Interviewer: The target is a DUF6894 domain-containing protein from Devosia: MPTYYFNVRQVNGTTTNETYAAEFADDEAARQEAGVAIAEMGRDTASLVGAMEFEVVVTTMNGHEIARRWARFVADDYR

The starting nanobody, numbered sequentially like the target, is: QVQLVESGGGLVQAGGSLKVSCAASGRSSSDLIVAWFRQAPGKEREFVSGIGRLGFKLYADSVKGRFTISRDNTKNTVSLQMDSLKPEDTAVYYCAAIDSRSIDLASPDEYDYWGQGTQVTVSS

The predicted pose of the binder on its target:
């Protein structure tokens, strides 16, 4: 199964980056995973107050970008 | 220095559910990349699921749609909810962690910290 690289960037006052390698059957499977991942990161921040931005970029072993997903999540409490 | 302790293993019938948990100490679980590996008798450890510091999640193909990894920062734990269990899921489940930024999440050689393991047995 081909290897894909997932660059995960988060902005919440500071910017962080993480890169993961994982194997998928094809480009479409890797693209679908990026979509699922961005949704899950939003769900994982649902208990936090404030704004967070996430970006996931998927590249092949040859360096070709095949997907980019971006999301902004905002949670505010009111009195 | 990070210590990891697994809990929640046990015996369950096929089609049932179990939740295993990994309690971290020495560091916040949000500072760690955490993964679950499993090892059946006579087999190599295999990747099950992992979660990055930012919440990025990966699953082995054999468990996608059945297992869910999650992090609870208030309890400093990472958990694996295992649904629709099969006899093939029988193994010792290990929690592993590292605090570096870039890794192959599925490679056990990338992880510095390991728990003792918890046995999960699925009867047919």
């Amino acid at each position: 199964m081909p290897t894909y690289y997932f660059n995960v960037r988060q902005v919440n006052g500071t910017t962080t980056n993480e890169t993961y390698a994982a194997e998928f059957a094809d480009d479409e499977a890797a693209r679908q995973e990026a979509g699922v991942a961005i949704a899950e990161m939003g769900r994982d921040t649902a208990s936090l107050v404030g704004a967070m931005e996430f970006e996931v970029v998927v590249t092949t072993m040859n360096g070709h970008e095949i997907a980019r997903r971006w999301a902004r999540f905002v949670a505010d409490d009111y009195r | 220095q990070v210590q990891l302790v697994e809990s929640g293993g046990g015996l369950v019938q096929a089609g049932g559910s179990l939740k295993v948990s990994c309690a971290a100490s020495g560091r916040s679980s949000s500072d760690l990349i955490v993964a679950w590996f499993r090892q059946a008798p006579g087999k190599e450890r295999e990747f099950v699921s992992g979660i990055g510091r930012l919440g990025f999640k990966l699953y082995a193909d054999s468990v996608k749609g059945r297992f869910t990894i999650s992090r609870d920062n208030t309890k400093n734990t990472v958990s694996l909810q295992m649904d629709s269990l099969k006899p093939e899921d029988t193994a010792v489940y290990y929690c592993a962690a590292i605090d570096s930024r870039s890794i192959d999440l599925a490679s056990p050689d990338e992880y510095d910290y390991w728990g003792q393991g918890t046995q999960v047995t699925v009867s047919s």

Designer: All structures and binding effects here are predicted, not measured, and may be mistaken.

Interviewer: What does L105W, in the binder's CDR3, do to affinity?

Designer: Predicted affinity falls sharply. Leu105 rests against the target's Tyr20, but with the larger tryptophan no reliable binding pose emerges, so there are no new contacts to explain the loss.

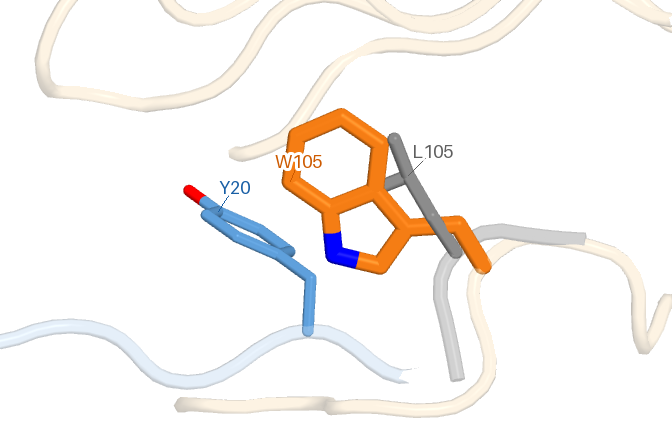
L105W overlaid on the earlier pose near target Tyr20, with the old side chain gray, the new one orange and the target blue. Here and below, any dashes link polar atoms that lie close in one sampled model; the description keeps to bonds found in a majority of the models.

Interviewer: How does K57Y/L105F compare with the reference, our best design so far?

Designer: It probably underperforms that starting design by far, and its placement is uncertain. In CDR2, Lys57 forms a salt bridge with target Asp44, which tyrosine cannot keep. That may hurt, though Phe105 could share the blame.

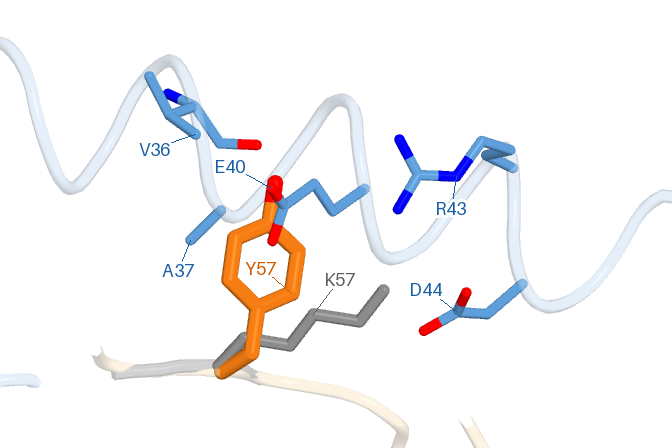
K57Y overlaid on the earlier pose, near target Glu40, Arg43 and Asp44.

Interviewer: How does the CDR2 variant L58H bind?

Designer: More tightly than the reference, by prediction, so it is carried forward. Leu58 lies against target Ala22 and Glu33, while histidine sits against Ala22 and Phe24, perhaps suiting an aromatic neighbour. The binder's Arg101 also trades a hydrogen bond to target Asn17 for backbone pairing with Thr19, and binder Ile103 meets target Tyr20.

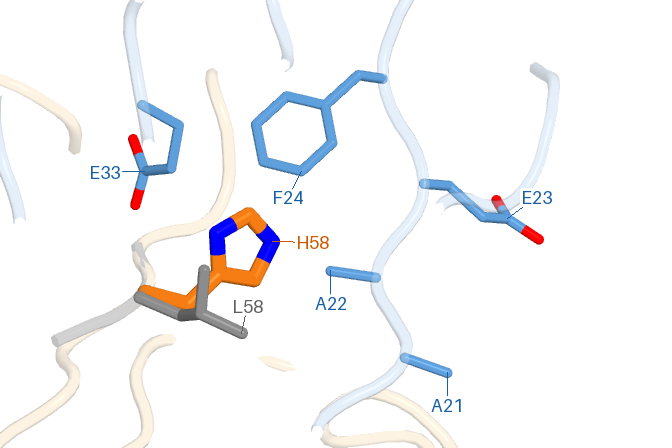
L58H beside target Ala22, Phe24 and Glu33.

Interviewer: Is L54F, also in CDR2, a gain-of-affinity change?

Designer: No, it greatly reduces predicted affinity. Leu54 nestles among target Val8, Gln10, Thr16 and Glu18. The variant has no dependable pose, and my inference is that a rigid ring fits that space poorly.

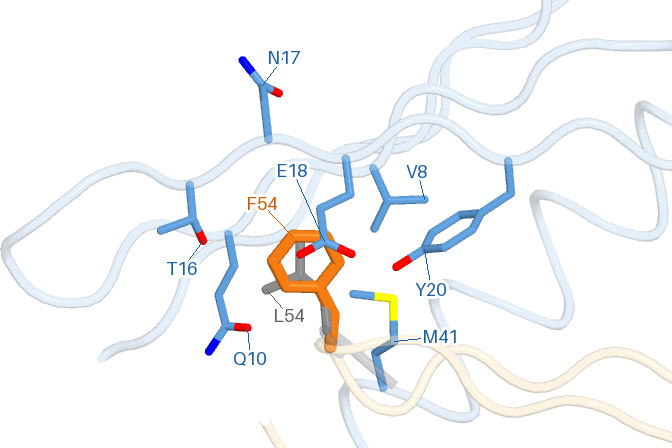
L54F overlaid on the earlier pose, among target Val8, Gln10, Thr16 and Glu18.

Interviewer: If G52L/R53G were the only difference, would binding stay the same?

Designer: No, it is expected to decrease. In CDR2, Gly52 only grazes target Tyr20, whereas leucine reaches Val8, Glu18 and Tyr20. However, removing the binder's Arg53 sacrifices a salt bridge to target Glu18, and binder Arg101 loses its backbone pairing with target Thr19. These losses may outweigh the added packing.

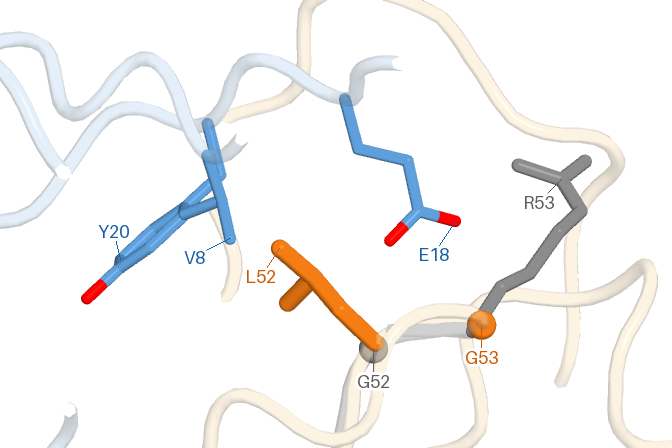
G52L/R53G with target Val8, Glu18 and Tyr20.

Interviewer: After L54Y/I103P, how well does the nanobody bind?

Designer: Much less well, the predictions suggest, and without a trustworthy pose. In CDR3, Ile103 makes backbone hydrogen bonds with target Thr19 and Ala21. Proline lacks the amide hydrogen for such pairing, and tyrosine puts another ring at binder position 54, so either could be harmful.

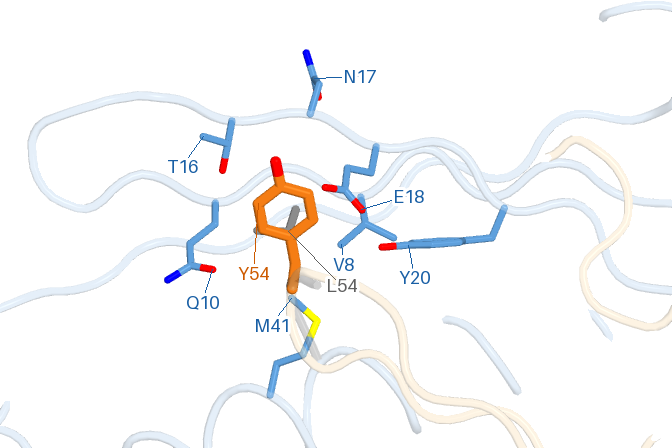
L54Y overlaid on the earlier pose, near target Val8, Gln10 and Glu18.

Interviewer: What is the effect of L54Q/D104L?

Designer: Computed affinity decreases. Gln54 keeps leucine's neighbours and adds hydrogen bonds to target Val8 and Thr16, while Leu104 touches target Ala21 as aspartate does. Other hydrogen bonds appear too, but binder Ile103 loses its hold on target Thr19 and Tyr20. The new bonds may not repay that loss and the cost of stripping water from glutamine.

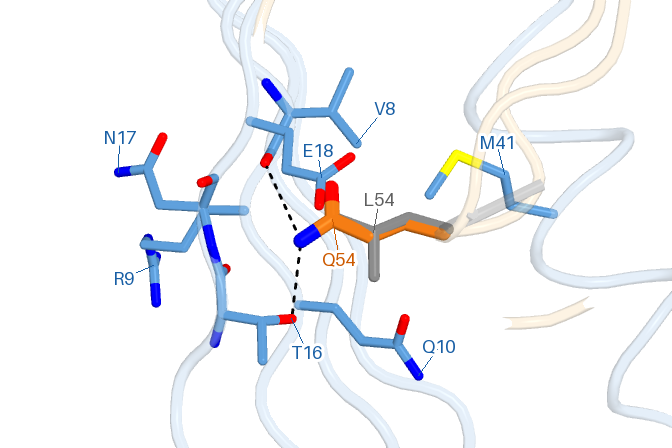
L54Q with target Val8, Gln10, Thr16 and Glu18.

Interviewer: How does L54Y/I103F fare against the reference?

Designer: It probably falls far short, with no settled pose. Unlike proline, phenylalanine could preserve Ile103's backbone bonds to target Thr19 and Ala21, so suspicion turns to the binder's Tyr54, though this pair does not isolate it.

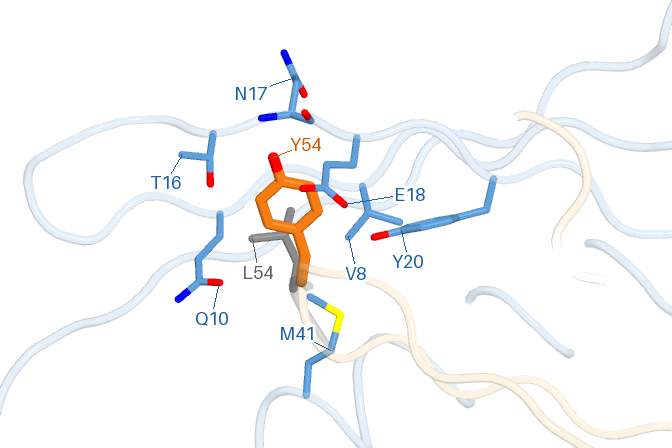
L54Y overlaid on the earlier pose, beside target Gln10, Thr16 and Glu18.

Interviewer: And how does L54Y bind by itself?

Designer: Far more weakly than the reference, as modelled, and again its position on the target is uncertain. Tyrosine alone is enough for a large loss. As with phenylalanine, the space leucine fills by target Val8 and Gln10 seems unsuited to an aromatic ring.

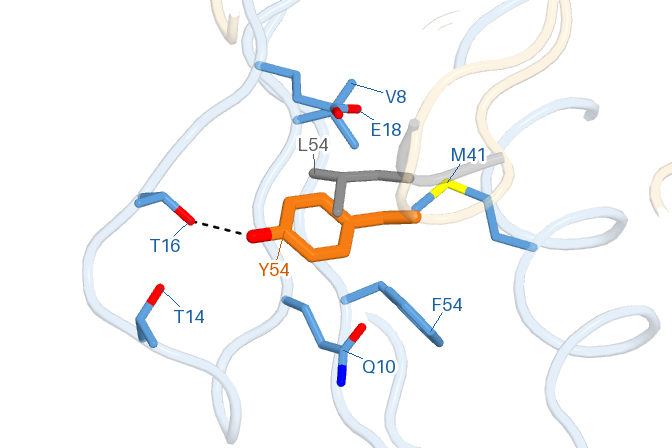
L54Y with target Val8, Gln10, Thr16 and Met41.

Interviewer: Does K57R/L105W bring a gain in affinity?

Designer: Yes, predicted affinity improves greatly, and this becomes the reference. Arg57 keeps lysine's salt bridge to target Asp44 and also leans on Glu40. Trp105 keeps leucine's contact with target Tyr20 and backbone bond to Ala21. Elsewhere, binder Phe56 reaches target Met41 and Val56, and binder His58 hydrogen-bonds to target Glu33.

Since L105W alone fares badly in the starting design, tryptophan's value apparently depends on the binder's His58, Arg57 or both.

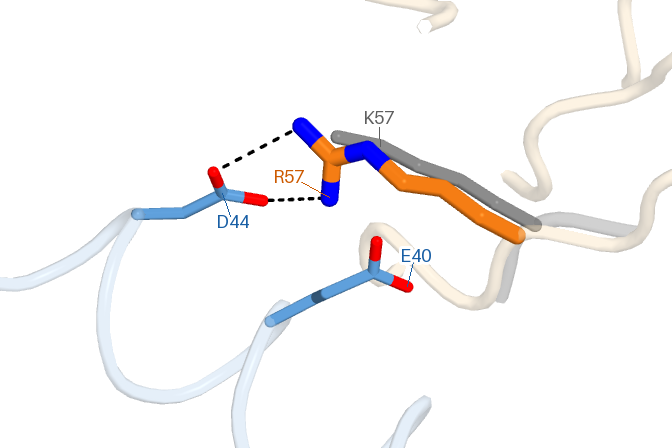
K57R with target Glu40 and Asp44.

Interviewer: With S29V/W105F as the only difference, would binding hold steady?

Designer: No, it is predicted to drop steeply. Position 29, in CDR1, has no lasting target contact either way. Phe105 still meets target Tyr20 but loses the backbone bond to Ala21, and the contacts just gained by binder Phe56 and His58 disappear.

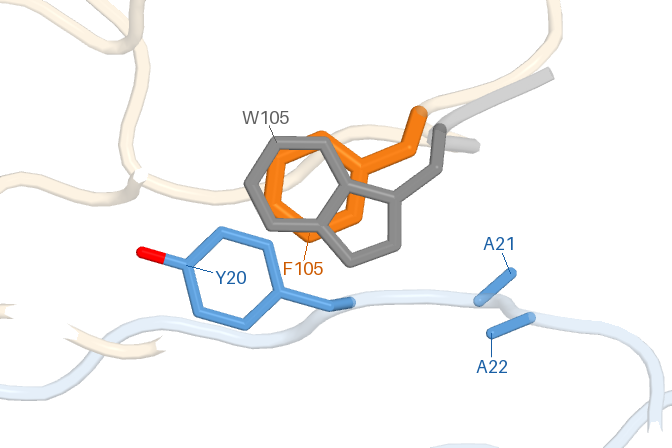
W105F with target Tyr20, Ala21 and Ala22.

Interviewer: How well does it bind after L54A?

Designer: About as well as before, by prediction, so the reference stays. Leu54 touches target Val8, Arg9, Gln10, Thr16 and Glu18, while alanine retains only Gln10. Leucine's broad contact evidently adds little, and the position tolerates trimming much better than enlargement.

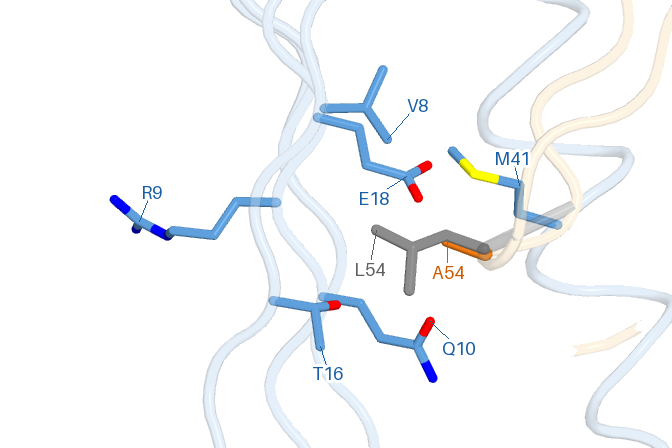
L54A among target Val8, Arg9, Gln10, Thr16 and Glu18.

Interviewer: What does Y59F/E110D do to affinity?

Designer: It has no discernible predicted effect and is not kept. Tyr59 in CDR2 merely brushes target Glu40, and phenylalanine makes no stable contact. Nor does either acid at CDR3 position 110. Binder Leu54 and Ser102 lose contact with target Glu18 and Thr19, respectively, at no apparent cost.

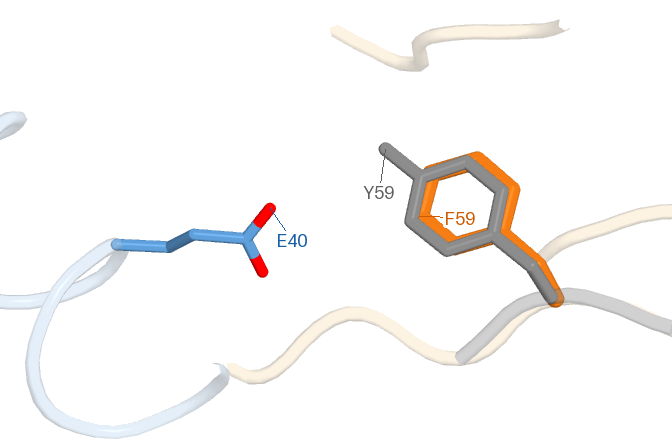
Y59F near target Glu40.

Interviewer: How does W105F alone compare with the reference?

Designer: It probably underperforms by a wide margin. This time Phe105 preserves both the contact with target Tyr20 and the backbone bond to Ala21. Yet binder Phe56 again loses target Met41 and Val56, and binder His58 loses its bond to target Glu33. I infer that the larger indole helps seat the nanobody so that CDR2 engages fully.

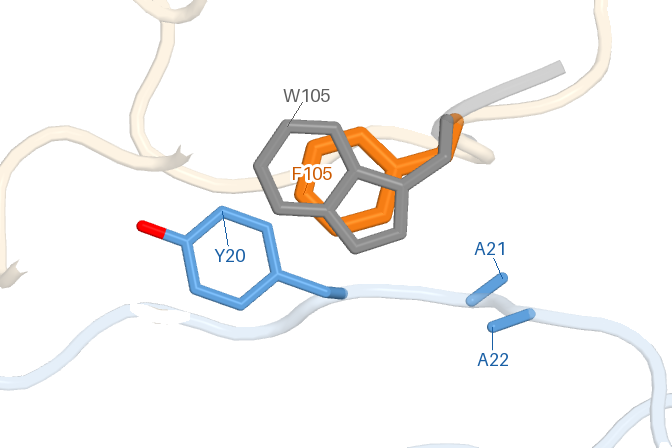
W105F beside target Tyr20, Ala21 and Ala22.

Interviewer: How does the L54A/I98T variant bind?

Designer: It is predicted to bind more tightly and becomes the reference. Ala54 again keeps only target Gln10, and CDR3 position 98 has no persistent target contact before or after. Binder Ile33 gains contact with target Glu18, while binder Ser102 leaves target Thr19. Because L54A alone is neutral, Thr98 or the combination seems responsible, but the contacts don't show why.

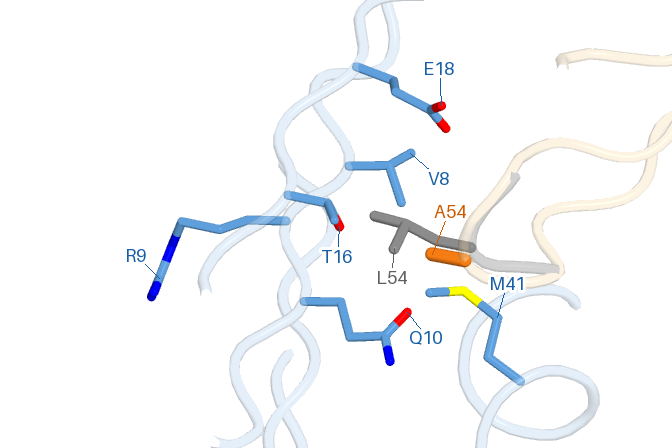
L54A with target Val8, Gln10 and Glu18.

Interviewer: Is P108L a gain-of-affinity change?

Designer: No, computed affinity is unchanged, and proline stays. Neither residue at this CDR3 position engages the target consistently, and proline's backbone constraint appears dispensable.

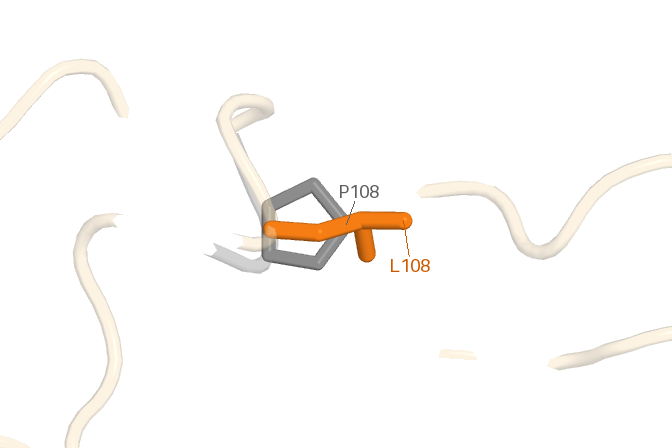
P108L, with no target residue near enough to draw.

Interviewer: If only S29V/Y59F differed, would binding remain the same?

Designer: Yes, it is expected to, and the reference stands. Neither position holds a target contact before or after, which may be why both hydroxyl groups can go.

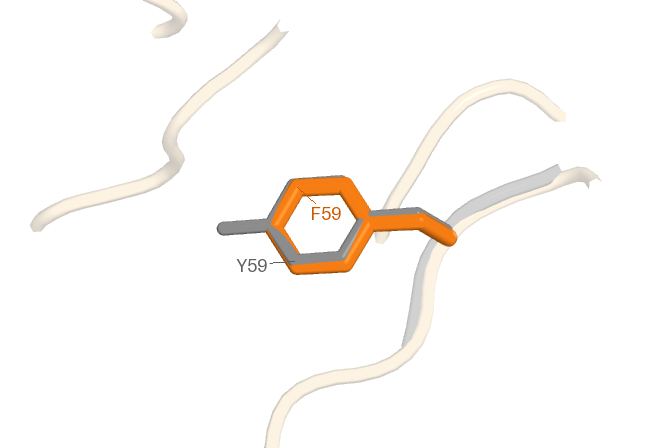
Y59F, with no target residue close enough to show.

Interviewer: After Y59F/P108L, how well does it bind?

Designer: Predicted binding is about as good as before, so neither change is adopted. Old and new side chains alike lack regular contact with the target, leaving the added hydrophobicity no obvious partner.

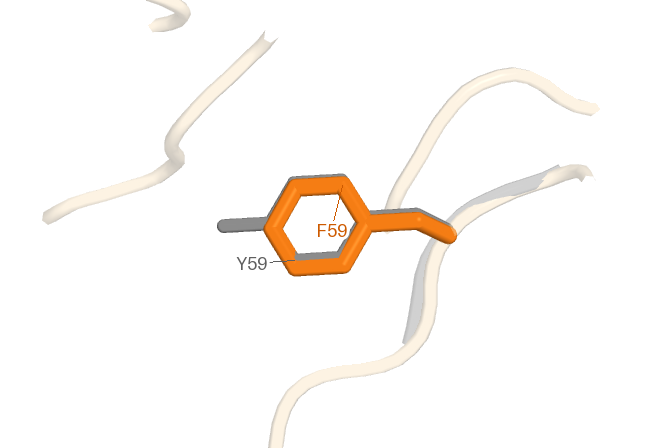
Y59F, without any target residue in drawing range.

Interviewer: What is the effect of G55I, in CDR2?

Designer: Modelled affinity decreases sharply. Gly55 lightly touches target Met41 and Asp44. Isoleucine presses against that aspartate, and binder Arg57 loses contact with target Glu40, although binder Ala54 gains a backbone hydrogen bond to target Glu18. A branched, greasy side chain may suit neither the charged neighbour nor the loop's shape.

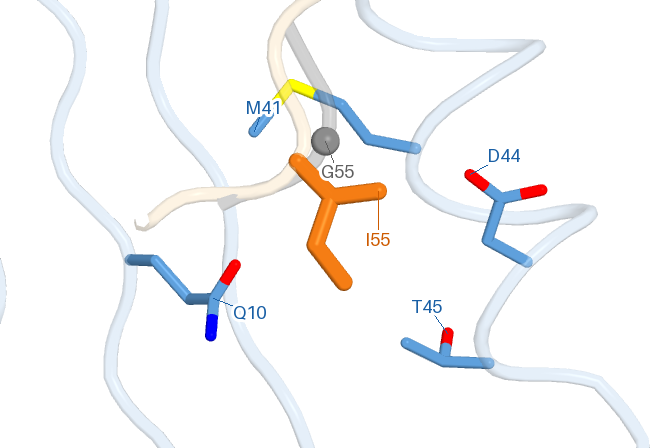
G55I with target Gln10, Met41, Asp44 and Thr45.

Interviewer: Which design comes out best overall?

Designer: The one carrying L54A/K57R/L58H/I98T/L105W, predicted to bind far better than the start, with a confidently modelled interface: QVQLVESGGGLVQAGGSLKVSCAASGRSSSDLIVAWFRQAPGKEREFVSGIGRAGFRHYADSVKGRFTISRDNTKNTVSLQMDSLKPEDTAVYYCAATDSRSIDWASPDEYDYWGQGTQVTVSS

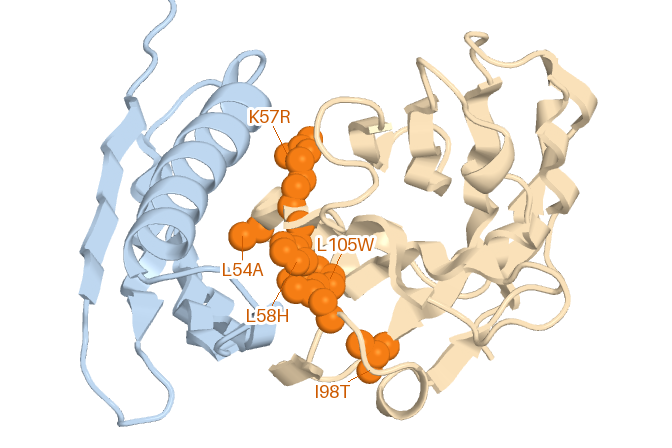
The final complex, with the target pale blue, the binder pale orange and side chains that differ from the start as orange spheres.

Interviewer: So what does this target want from a binder?

Designer: The predictions favor a CDR2 that combines aromatic packing with positive charge. The binder's Phe56, never varied here, occupies a hydrophobic patch of target Phe6, Val8, Tyr20, Ala37, Met41 and Val56. Around it, binder Arg53 and Arg57 pair with target Glu18 and Asp44, while binder His58 meets target Phe24 and bonds to Glu33.

In CDR3, they favor backbone pairing from Arg101, Ile103 and Trp105 to the target strand at Thr19 and Ala21. With Arg57 and His58 in the binder, position 105 strongly prefers tryptophan to phenylalanine against target Tyr20.

They also favor glycine at binder position 55 and alanine or leucine at 54, with Ala54 plus Thr98 doing best. They argue against rings at 54, isoleucine at 55, and changes that break the salt bridges or strand pairing. The changes tried at binder positions 59, 108 and 110 offer no predicted gain, nor does valine at 29.